Side-chain changes in an antibody against ribosomal protein uS19c

The surface this binder covers is a patch where strands, helices and loops meet on small ribosomal subunit protein uS19c from Oryza nivara. The binder is an antibody Fv, made of a heavy and a light variable domain.

Target sequence: MTRKKTNPFVAHHLLAKIEKVNMKEEKETIVTWSRASSILPAMVGHTIAIHNGKEHIPIYITNPMVGRKLGEFVPTRHFTSYESARKDTKSRR

Starting binder: VH: QVQLVQSGAEVKKPGASVKVSCKASGYTFGRNIVNWMRQAPGQGLEWMGWILELIERTTYADKFQGRVTFTLDTSISTAYMELSRLRSDDTAVYYCAREDIRRPPGLGYWGQGTLVTVSS VL: DVVMTQSPLSLPVTLGQPASISCRSSQSVVAGFGTGYLHWYLQKPGQSPQLLIYLASNRASGVPDRFSGSGSGTDFTLKISRVEAEDVGVYYCMQLLSNPNTFGQGTKLEIK

Predicted complex (target, then binder):
């Protein structure tokens, strides 16, 4: 086992936007390009629009998503088909 | 058009387990959160937990932790809820309900319900 | 757990008259921009629940405009401006901000 324990990554600008939005207590969709940012508990209840390579797609952040990366919920154009995802499942059988 | 069809009614003895199925048609694979609720006869709704289809991540209400398991069979678009060590106060209609993570949250589609009766 | 308390629990109403149902949470269910993470459902006799109002104030697709939701913090209200026979059933509020999601006890609406 050679992997180091990795702290959750959250892009600085995204964290700042969440803090600002929480302080205002006003509804605002948070737009980000940071697909690699982890979903924190503080993000639950927010709408975050994540770029899929073409446009920003809004995702409503709920508790089951905490600990995952934003990009996991907005596949890129290379990974937009269930048929493509199913190929990986078939190869395991 | 999404439709959720649940397995039929079951009668169980205390201590047994039950597994309720919830098959989706009109399919949007991998985008849904599947919720499980129950409703005891003449009582209100109780949320049991949910499973996020895309990553198979489960969250159970604390009351059911250790007794309930949610699973998926994505090849047939079916979600399962298994409840173990049944007791008489588990008698209820069990519902699955589905919400799409790309839409505003809300349980837009519900199964027809599955009556589970636990009696000696 | 967040306790959701509905009142009244029984609501007899004359056809064509307004109705109002209160839902109070034991802690705030508001997050983000003041968004109330609260839904309203109707369970008609013999049916599965159906969504009426999502996120406190938004009508679900196909829900008549005589239904409206409002509220903030811990206090939420469902209003029916003119009750019709098809509105009979049990109304539930549900919060979905804090785990576990929790329902109110239900309000049985009947025509008197």
């Amino acid at each position: 086992m050679t992997r180091k324990k990795t702290n959750p990554f959250v892009a600085h600008h995204l964290l700042a936007k969440i803090e600002k939005v929480n302080m205002k207590e006003e509804k605002e969709t948070i737009v980000t390009w940071s697909r690699a940012s982890s979903i924190l508990p503080a993000m639950v209840g927010h709408t975050i629009a994540i770029h899929n390579g073409k446009e920003h797609i809004p995702i409503y952040i709920t508790n089951p998503m905490v600990g995952r990366k934003l990009g996991e919920f907005v596949p890129t154009r290379h990974f937009t088909s269930y048929e493509s995802a199913r190929k990986d499942t078939k190869s395991r059988r | 058009q999404v439709q959720l069809v649940q397995s039929g009614a079951e009668v169980k003895k205390p201590g047994a387990s039950v597994k309720v199925s919830c098959k989706a048609s009109g399919y949007t694979f991998g985008r849904n959160i599947v919720n499980w609720m129950r409703q005891a006869p003449g009582q209100g709704l109780e949320w049991m937990g949910w499973i996020l289809e895309l990553i198979e991540r489960t969250t159970y209400a604390d009351k059911f932790q250790g007794r309930v398991t949610f699973t998926l069979d994505t090849s047939i678009s079916t979600a399962y809820m298994e409840l173990s060590r049944l007791r008489s106060d588990d008698t209820a209609v069990y519902y699955c309900a589905r919400e799409d993570i790309r839409r505003p949250p809300g349980l837009g589609y519900w199964g027809q319900g599955t009556l589970v009766t636990v009696s000696s | 757990d967040v306790v959701m308390t509905q009142s009244p629990l029984s609501l007899p109403v004359t056809l064509g008259q307004p109705a109002s149902i209160s839902c109070r949470s034991s802690q705030s269910v508001v997050a983000g921009f003041g968004t109330g993470y609260l839904h309203w459902y109707l369970q008609k006799p013999g049916q599965s629940p159906q969504l009426l109002i999502y996120l406190a104030s938004n009508r679900a697709s196909g829900v008549p405009d005589r239904f409206s939701g409002s509220g903030s913090g811990t206090d939420f209200t469902l209003k029916i401006s003119r009750v019709e026979a098809e509105d009979v059933g049990v109304y539930y509020c549900m919060q979905l901000l804090s785990n576990p999601n929790t329902f109110g006890q239900g309000t049985k609406l009947e025509i008197k």

Binder residues carry H: for the heavy chain or L: for the light, and target residues have no prefix. Numbering runs sequentially along each chain, following no antibody scheme. All structures and binding effects here are computed, and none has been measured. Each step alters the running best, initially the starting binder, which has no reliably modeled position on the target.

Step 1 combines H:Arg102Pro and H:Pro105Gly, which lower predicted affinity relative to the start. Both lie in CDR-H3, where moving a rigid proline and adding a flexible glycine could reshape the loop. Neither design can be placed well enough to check this.

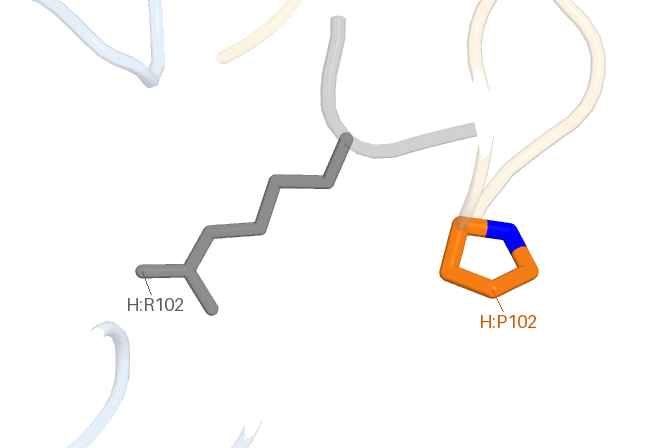
H:Arg102Pro with the old binder laid onto the new pose, the old side chain gray and the new orange; target residues, blue elsewhere, are too distant to appear. Dashes in these pictures mark polar contacts in a single prediction; a bond that most other predictions lack is treated as absent in the text.

Step 2 tries H:Ile33Gln, H:Thr59Val and L:Leu97Phe, and the computed verdict is a loss. The changes span CDR-H1, CDR-H2 and CDR-L3, and there are no dependable contacts to say which matters.

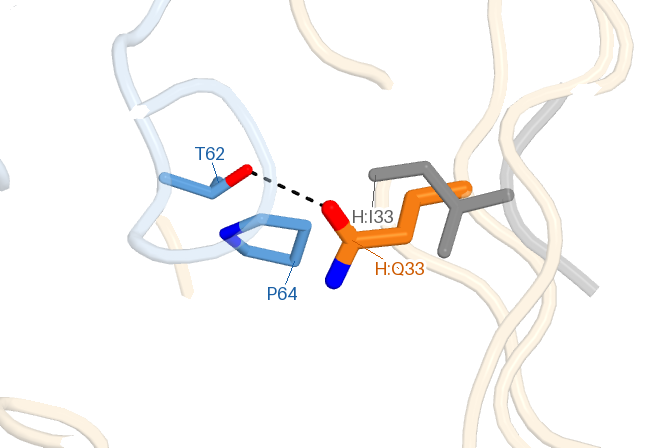
H:Ile33Gln beside target Thr62 and Pro64.

If H:Arg57Gln, L:Gly32Thr and L:Phe33Arg are built in, as in step 3, the target is expected to find the binder much the same partner. A positive charge leaves CDR-H2 and another appears in CDR-L1, but placement stays uncertain and the changes are not kept.

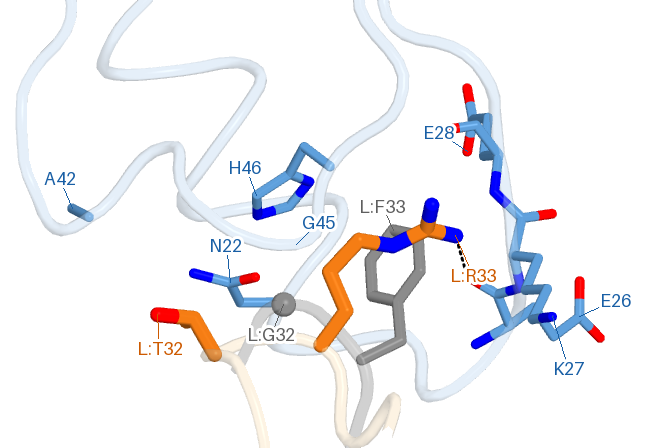
L:Phe33Arg and L:Gly32Thr near target Glu26, Lys27 and His46, with the old binder laid onto the new pose.

Step 4, H:Ile33Ser, gives a predicted poorer binder than the running best. This isolates a CDR-H1 position also changed in step 2. Both polar replacements accompany losses, suggesting that a hydrophobic side chain suits the site.

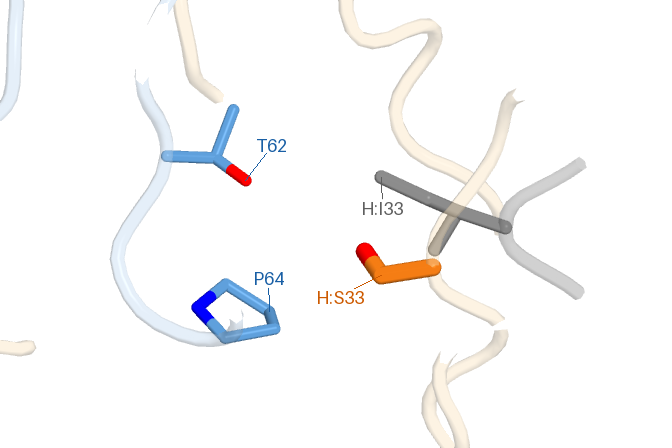
H:Ile33Ser beside target Thr62 and Pro64.

The step 5 variant, with H:Leu54Ile, H:Pro105Ile and L:Thr35Asn, is predicted to lose affinity. CDR-H2, CDR-H3 and CDR-L1 change together, and the still unsettled complex offers no explanation.

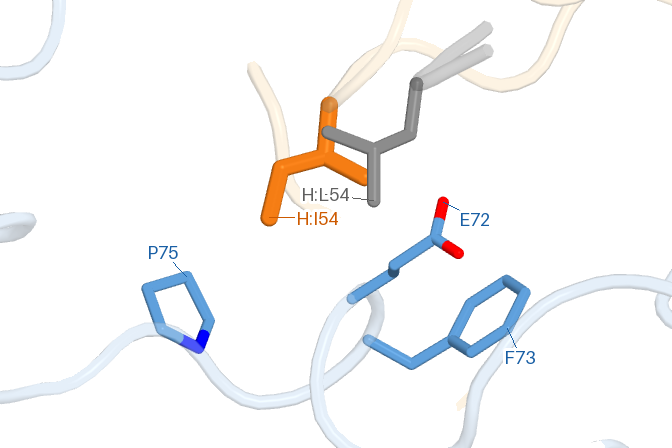
H:Leu54Ile near target Glu72, Phe73 and Pro75.

For H:Trp50Lys and L:Gly32Asn in step 6, the modeled binding verdict is unfavorable. Trading a broad aromatic ring in CDR-H2 for a charged chain may remove useful nonpolar surface, although no trustworthy contacts separate this from the CDR-L1 change.

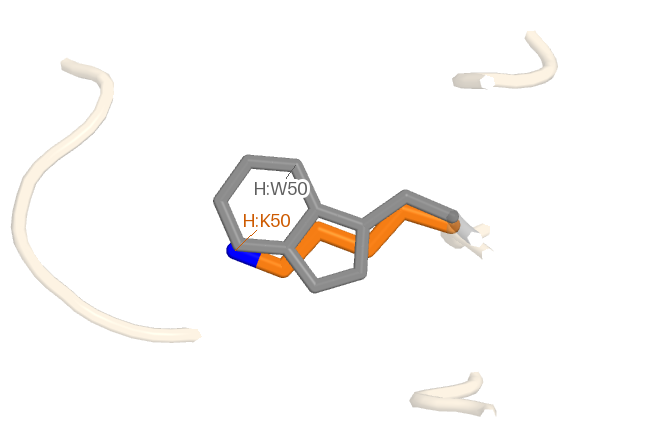
H:Trp50Lys with the old binder laid onto the new pose and no target residue near enough to draw.

With the start still the baseline, L:Phe33Tyr in step 7 raises predicted affinity. The binder now takes a definite position, with this CDR-L1 tyrosine lying against Val21, Glu26, Lys27 and His46. The only addition is a hydroxyl, which plausibly suits these mostly polar neighbors better than a bare ring does, though no hydrogen bond is evident. This becomes the running best.

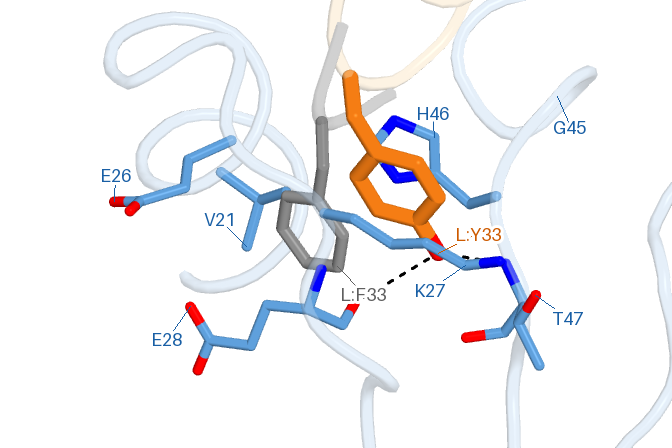
L:Phe33Tyr among target Val21, Glu26, Lys27 and His46.

Step 8 brings H:Arg57Leu, H:Arg103Met and H:Pro105Tyr, and the computed verdict is a large loss. Beforehand, H:Arg57 hydrogen-bonds to the backbone of Pro64 and Val66, H:Pro105 rests on Tyr60, and H:Arg103 grazes that same tyrosine. Afterward the binder has no clear placement. A leucine side chain cannot make those hydrogen bonds, which may be part of the cost.

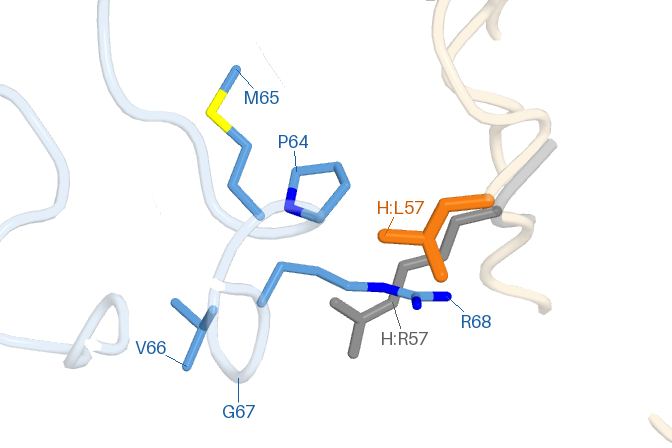
H:Arg57Leu near target Pro64, Val66 and Arg68.

Given H:Pro105Ile and L:Tyr33Leu in step 9, the binder is expected to be a far looser partner. The proline on Tyr60 and the tyrosine by Lys27 and His46 are both replaced, and the defined pose disappears. Losing the hydroxyl-bearing ring from step 7 is a plausible cause, but the proline may matter as much.

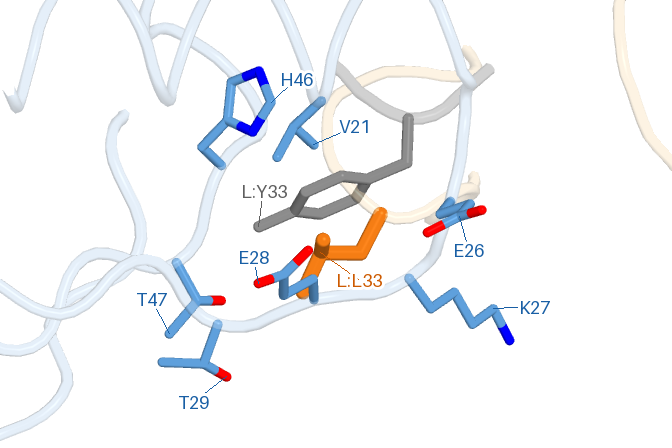
L:Tyr33Leu among target Val21, Glu26, Lys27 and His46.

Step 10, H:Arg57Val, is predicted to give a probably poorer binder than the running best. Valine sits against Arg68 and ends the close approach of two positive charges, but gives up the hydrogen bonds to Pro64 and Val66. Elsewhere, H:Pro105 moves from Tyr60 to Thr62, contacts with Ile57 and Val21 go, and others form with Glu72 and Asn63. The arginine's bonds may be worth more than the repulsion costs.

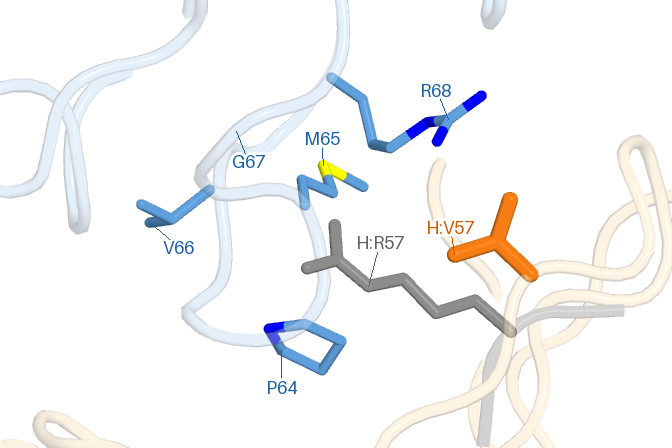
H:Arg57Val near target Pro64, Val66 and Arg68.

The step 11 variant, with L:Tyr33Ser and L:Tyr37Phe, is predicted to gain a great deal of affinity. The pose shifts. L:Ser33 gives up the tyrosine's contacts with Val21, Glu26 and Lys27, hydrogen-bonds to the Val44 backbone, and nestles against Gly45 and His46. L:Phe37 loses a hydrogen bond to the Gly45 backbone but covers both Val44 and Gly45. In addition, L:Ala31 meets Val44, L:Thr35 hydrogen-bonds to Lys27, and H:Pro105 reaches Thr62. A hydroxyl on a shorter side chain may let CDR-L1 fit closer to the target backbone, though neither change can take the credit alone. Both are carried forward.

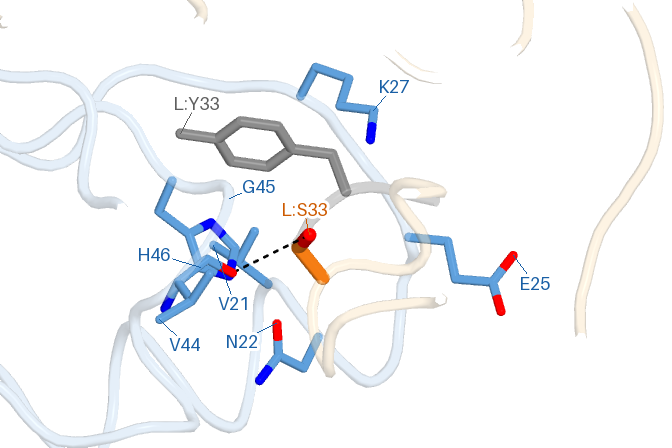
L:Tyr33Ser near target Lys27, Val44, Gly45 and His46.

For H:Pro105Met and L:Thr35Leu in step 12, the modeled binding verdict is strongly unfavorable. Methionine keeps no stable hold where proline touched Tyr60 and Thr62. Leucine leans on Lys27 and Gly45 but cannot reproduce the threonine's hydrogen bond. Contacts with Ile57 and Arg68 also go, and a new salt bridge from H:Asp73 to Lys90 apparently does not compensate.

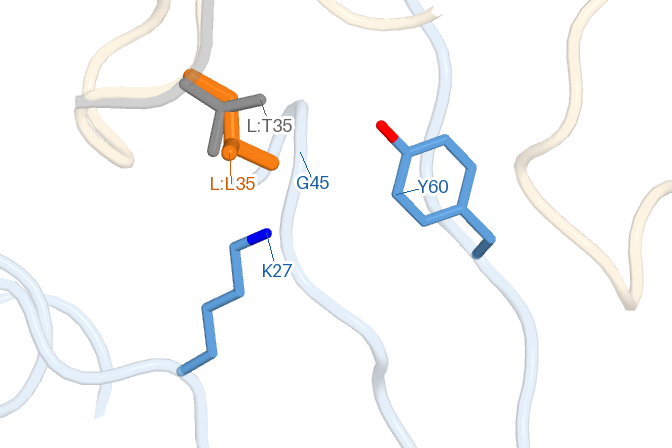
L:Thr35Leu near target Lys27, Gly45 and Tyr60.

Against the running best, H:Glu56Asp and H:Ile101Leu in step 13 lower predicted affinity. Aspartate keeps the Tyr82 contact and adds a salt bridge to Arg86. In CDR-H3, leucine retains the Ile59 contact and the main-chain hydrogen bond with Tyr60, but lets go of Met65 and Phe73. H:Leu54 also leaves Phe73. Isoleucine's branching may fit this hydrophobic cluster better, and new polar links to Arg68 and Glu72 do not seem to make up the difference.

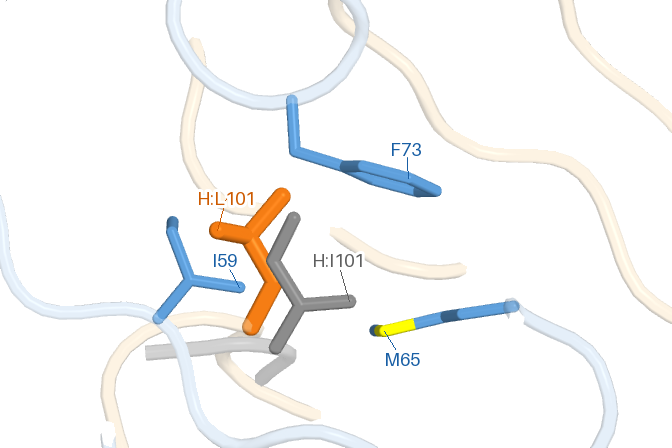
H:Ile101Leu beside target Ile59, Met65 and Phe73.

Step 14 tries H:Phe29His, H:Leu54His and H:Pro104Leu, and the computed verdict is a heavy loss. H:Phe29 has no regular target partner to lose, but H:Leu54 lies on Phe73 and Pro75, and H:Pro104 on Tyr60. The variant cannot be placed reliably. Polar histidine may suit the Phe73 patch poorly, though any of the three changes could contribute.

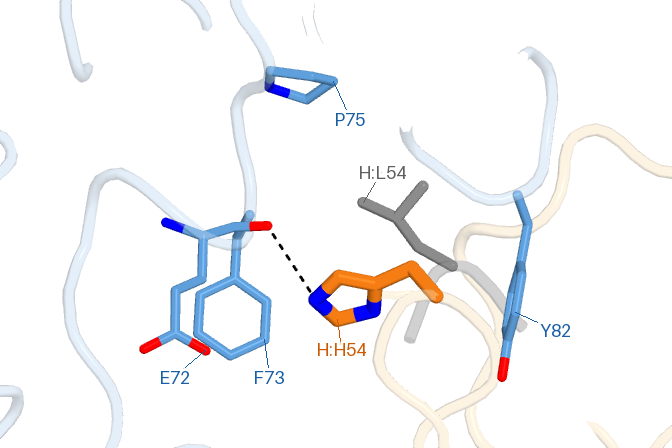
H:Leu54His near target Glu72, Phe73, Pro75 and Tyr82.

With H:Phe29Tyr and H:Ile55Leu in step 15, the target is expected to find an essentially unchanged partner. The tyrosine reaches Glu83 and hydrogen-bonds to Arg86, while leucine touches Arg68 and Phe73 as isoleucine does. Losses elsewhere, including H:Leu54 on Pro75 and the L:Thr35 bond to Lys27, may cancel the gains. Neither change is kept.

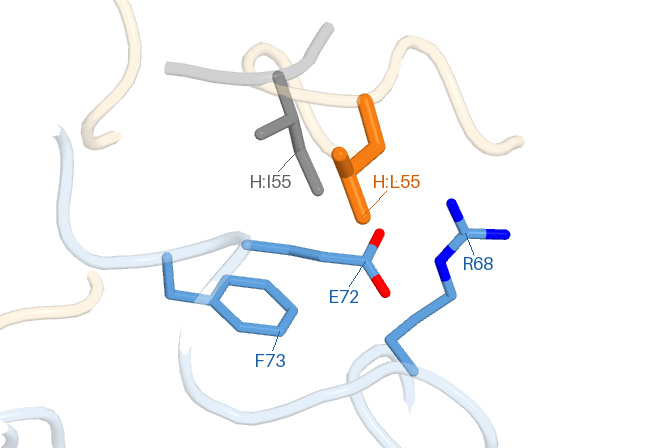
H:Ile55Leu beside target Arg68, Glu72 and Phe73.

Step 16, H:Glu56Val with H:Pro105Tyr, gives a predicted poorer binder. Valine touches Thr89 where glutamate touched Tyr82, and tyrosine fails to keep the proline's contacts with Tyr60 and Thr62. L:Ala31 and L:Ser33 also lose their hold on Val44, suggesting that heavy-chain changes can disturb how the light chain sits.

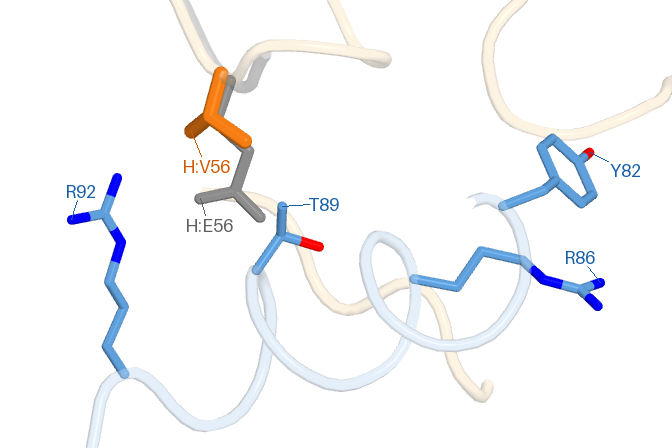
H:Glu56Val near target Tyr82, Arg86 and Thr89.

The step 17 variant, with H:Leu54Ile, H:Glu99Gln and L:Asn101Tyr, is predicted to gain affinity. Isoleucine keeps the leucine's contacts with Phe73 and Pro75. H:Gln99 in CDR-H3 just brushes Thr62 and L:Tyr101 in CDR-L3 grazes Pro64, where neither predecessor has a lasting contact. H:Arg57 stops leaning on Arg68. These small differences do not clearly explain the gain. All three changes are carried forward, including H:Leu54Ile, which is part of a losing set in step 5.

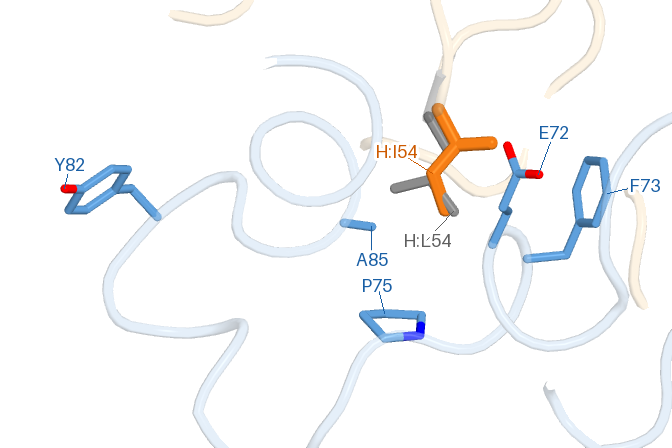
H:Leu54Ile near target Phe73, Pro75 and Tyr82.

For L:Tyr101Leu in step 18, the modeled binding verdict is unfavorable. The faint touch on Pro64 goes, as do the H:Arg57 hydrogen bond to Pro64 and the contacts of H:Ile101 with Phe73 and L:Leu55 with Tyr60. New heavy-chain contacts form at Tyr82. Since this change stands alone, tyrosine is favored over leucine here, perhaps because it supports neighboring loops.

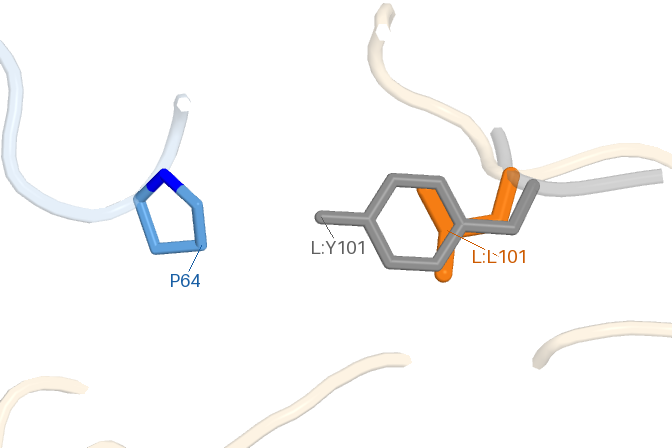
L:Tyr101Leu beside target Pro64.

Relative to the running best, H:Leu52Ser, H:Pro105Gly and L:Ser33Gly in step 19 sharply lower predicted affinity. They remove the leucine on Phe73, the proline on Tyr60 and Thr62, and the serine bonded to Val44, leaving no well-defined complex. Smaller side chains and more flexible loops could both contribute.

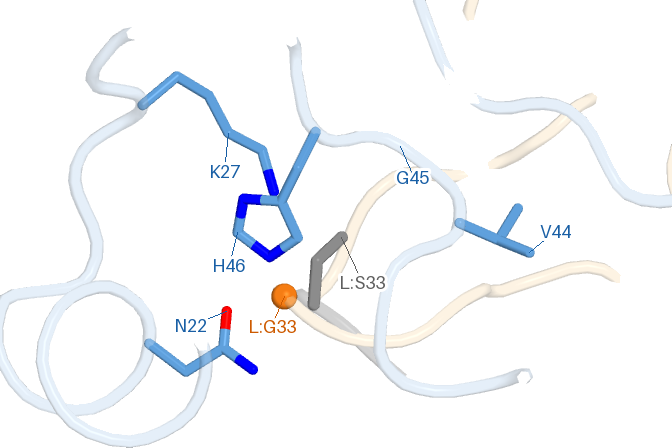
L:Ser33Gly near target Val44, Gly45 and His46.

The best design overall is that of step 17, predicted to bind far better than the start. It differs from the start by H:Leu54Ile, H:Glu99Gln, L:Phe33Ser, L:Tyr37Phe and L:Asn101Tyr, and its interface is modeled with confidence.

Final binder: VH: QVQLVQSGAEVKKPGASVKVSCKASGYTFGRNIVNWMRQAPGQGLEWMGWILEIIERTTYADKFQGRVTFTLDTSISTAYMELSRLRSDDTAVYYCARQDIRRPPGLGYWGQGTLVTVSS VL: DVVMTQSPLSLPVTLGQPASISCRSSQSVVAGSGTGFLHWYLQKPGQSPQLLIYLASNRASGVPDRFSGSGSGTDFTLKISRVEAEDVGVYYCMQLLSNPYTFGQGTKLEIK

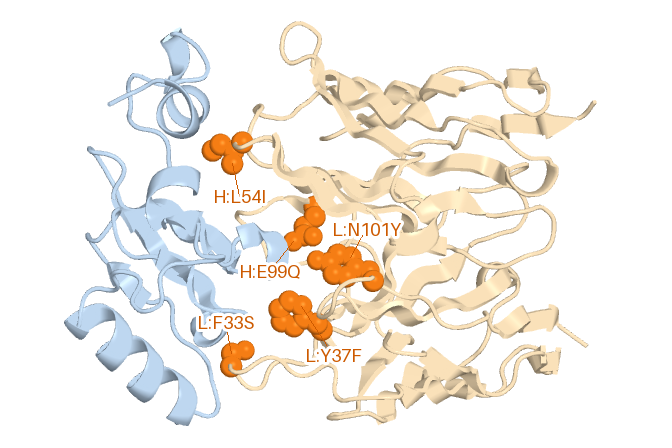
The whole final complex, with the target pale blue, the binder pale orange and side chains that differ from the start as orange spheres.

Against this target, the predictions favor well-fitted hydrophobic side chains supported by hydrogen bonds to the target backbone. H:Ile101 fits against Ile59, Met65 and Phe73 while pairing its main chain with Tyr60, and the aliphatic H:Leu52 and H:Ile54 also cover Phe73. H:Pro104, H:Pro105 and L:Leu55 gather on Tyr60. H:Ile33 and H:Trp50 offer nonpolar surface to Pro64, whose backbone takes a hydrogen bond from H:Arg57, an arginine probably worth keeping despite nearby Arg68.

In the light chain, they favor a hydroxyl at position 33, best as L:Ser33 paired with L:Phe37 along Val44 to His46, and tyrosine over leucine at position 101. They argue against polar replacements at H:Ile33 and, less directly, around Phe73. Every variant that replaces H:Pro105 fares worse, although that change is never tested alone. Extra contacts out at Tyr82, Arg86 or Lys90 bring no predicted benefit when contacts nearer the center are lost.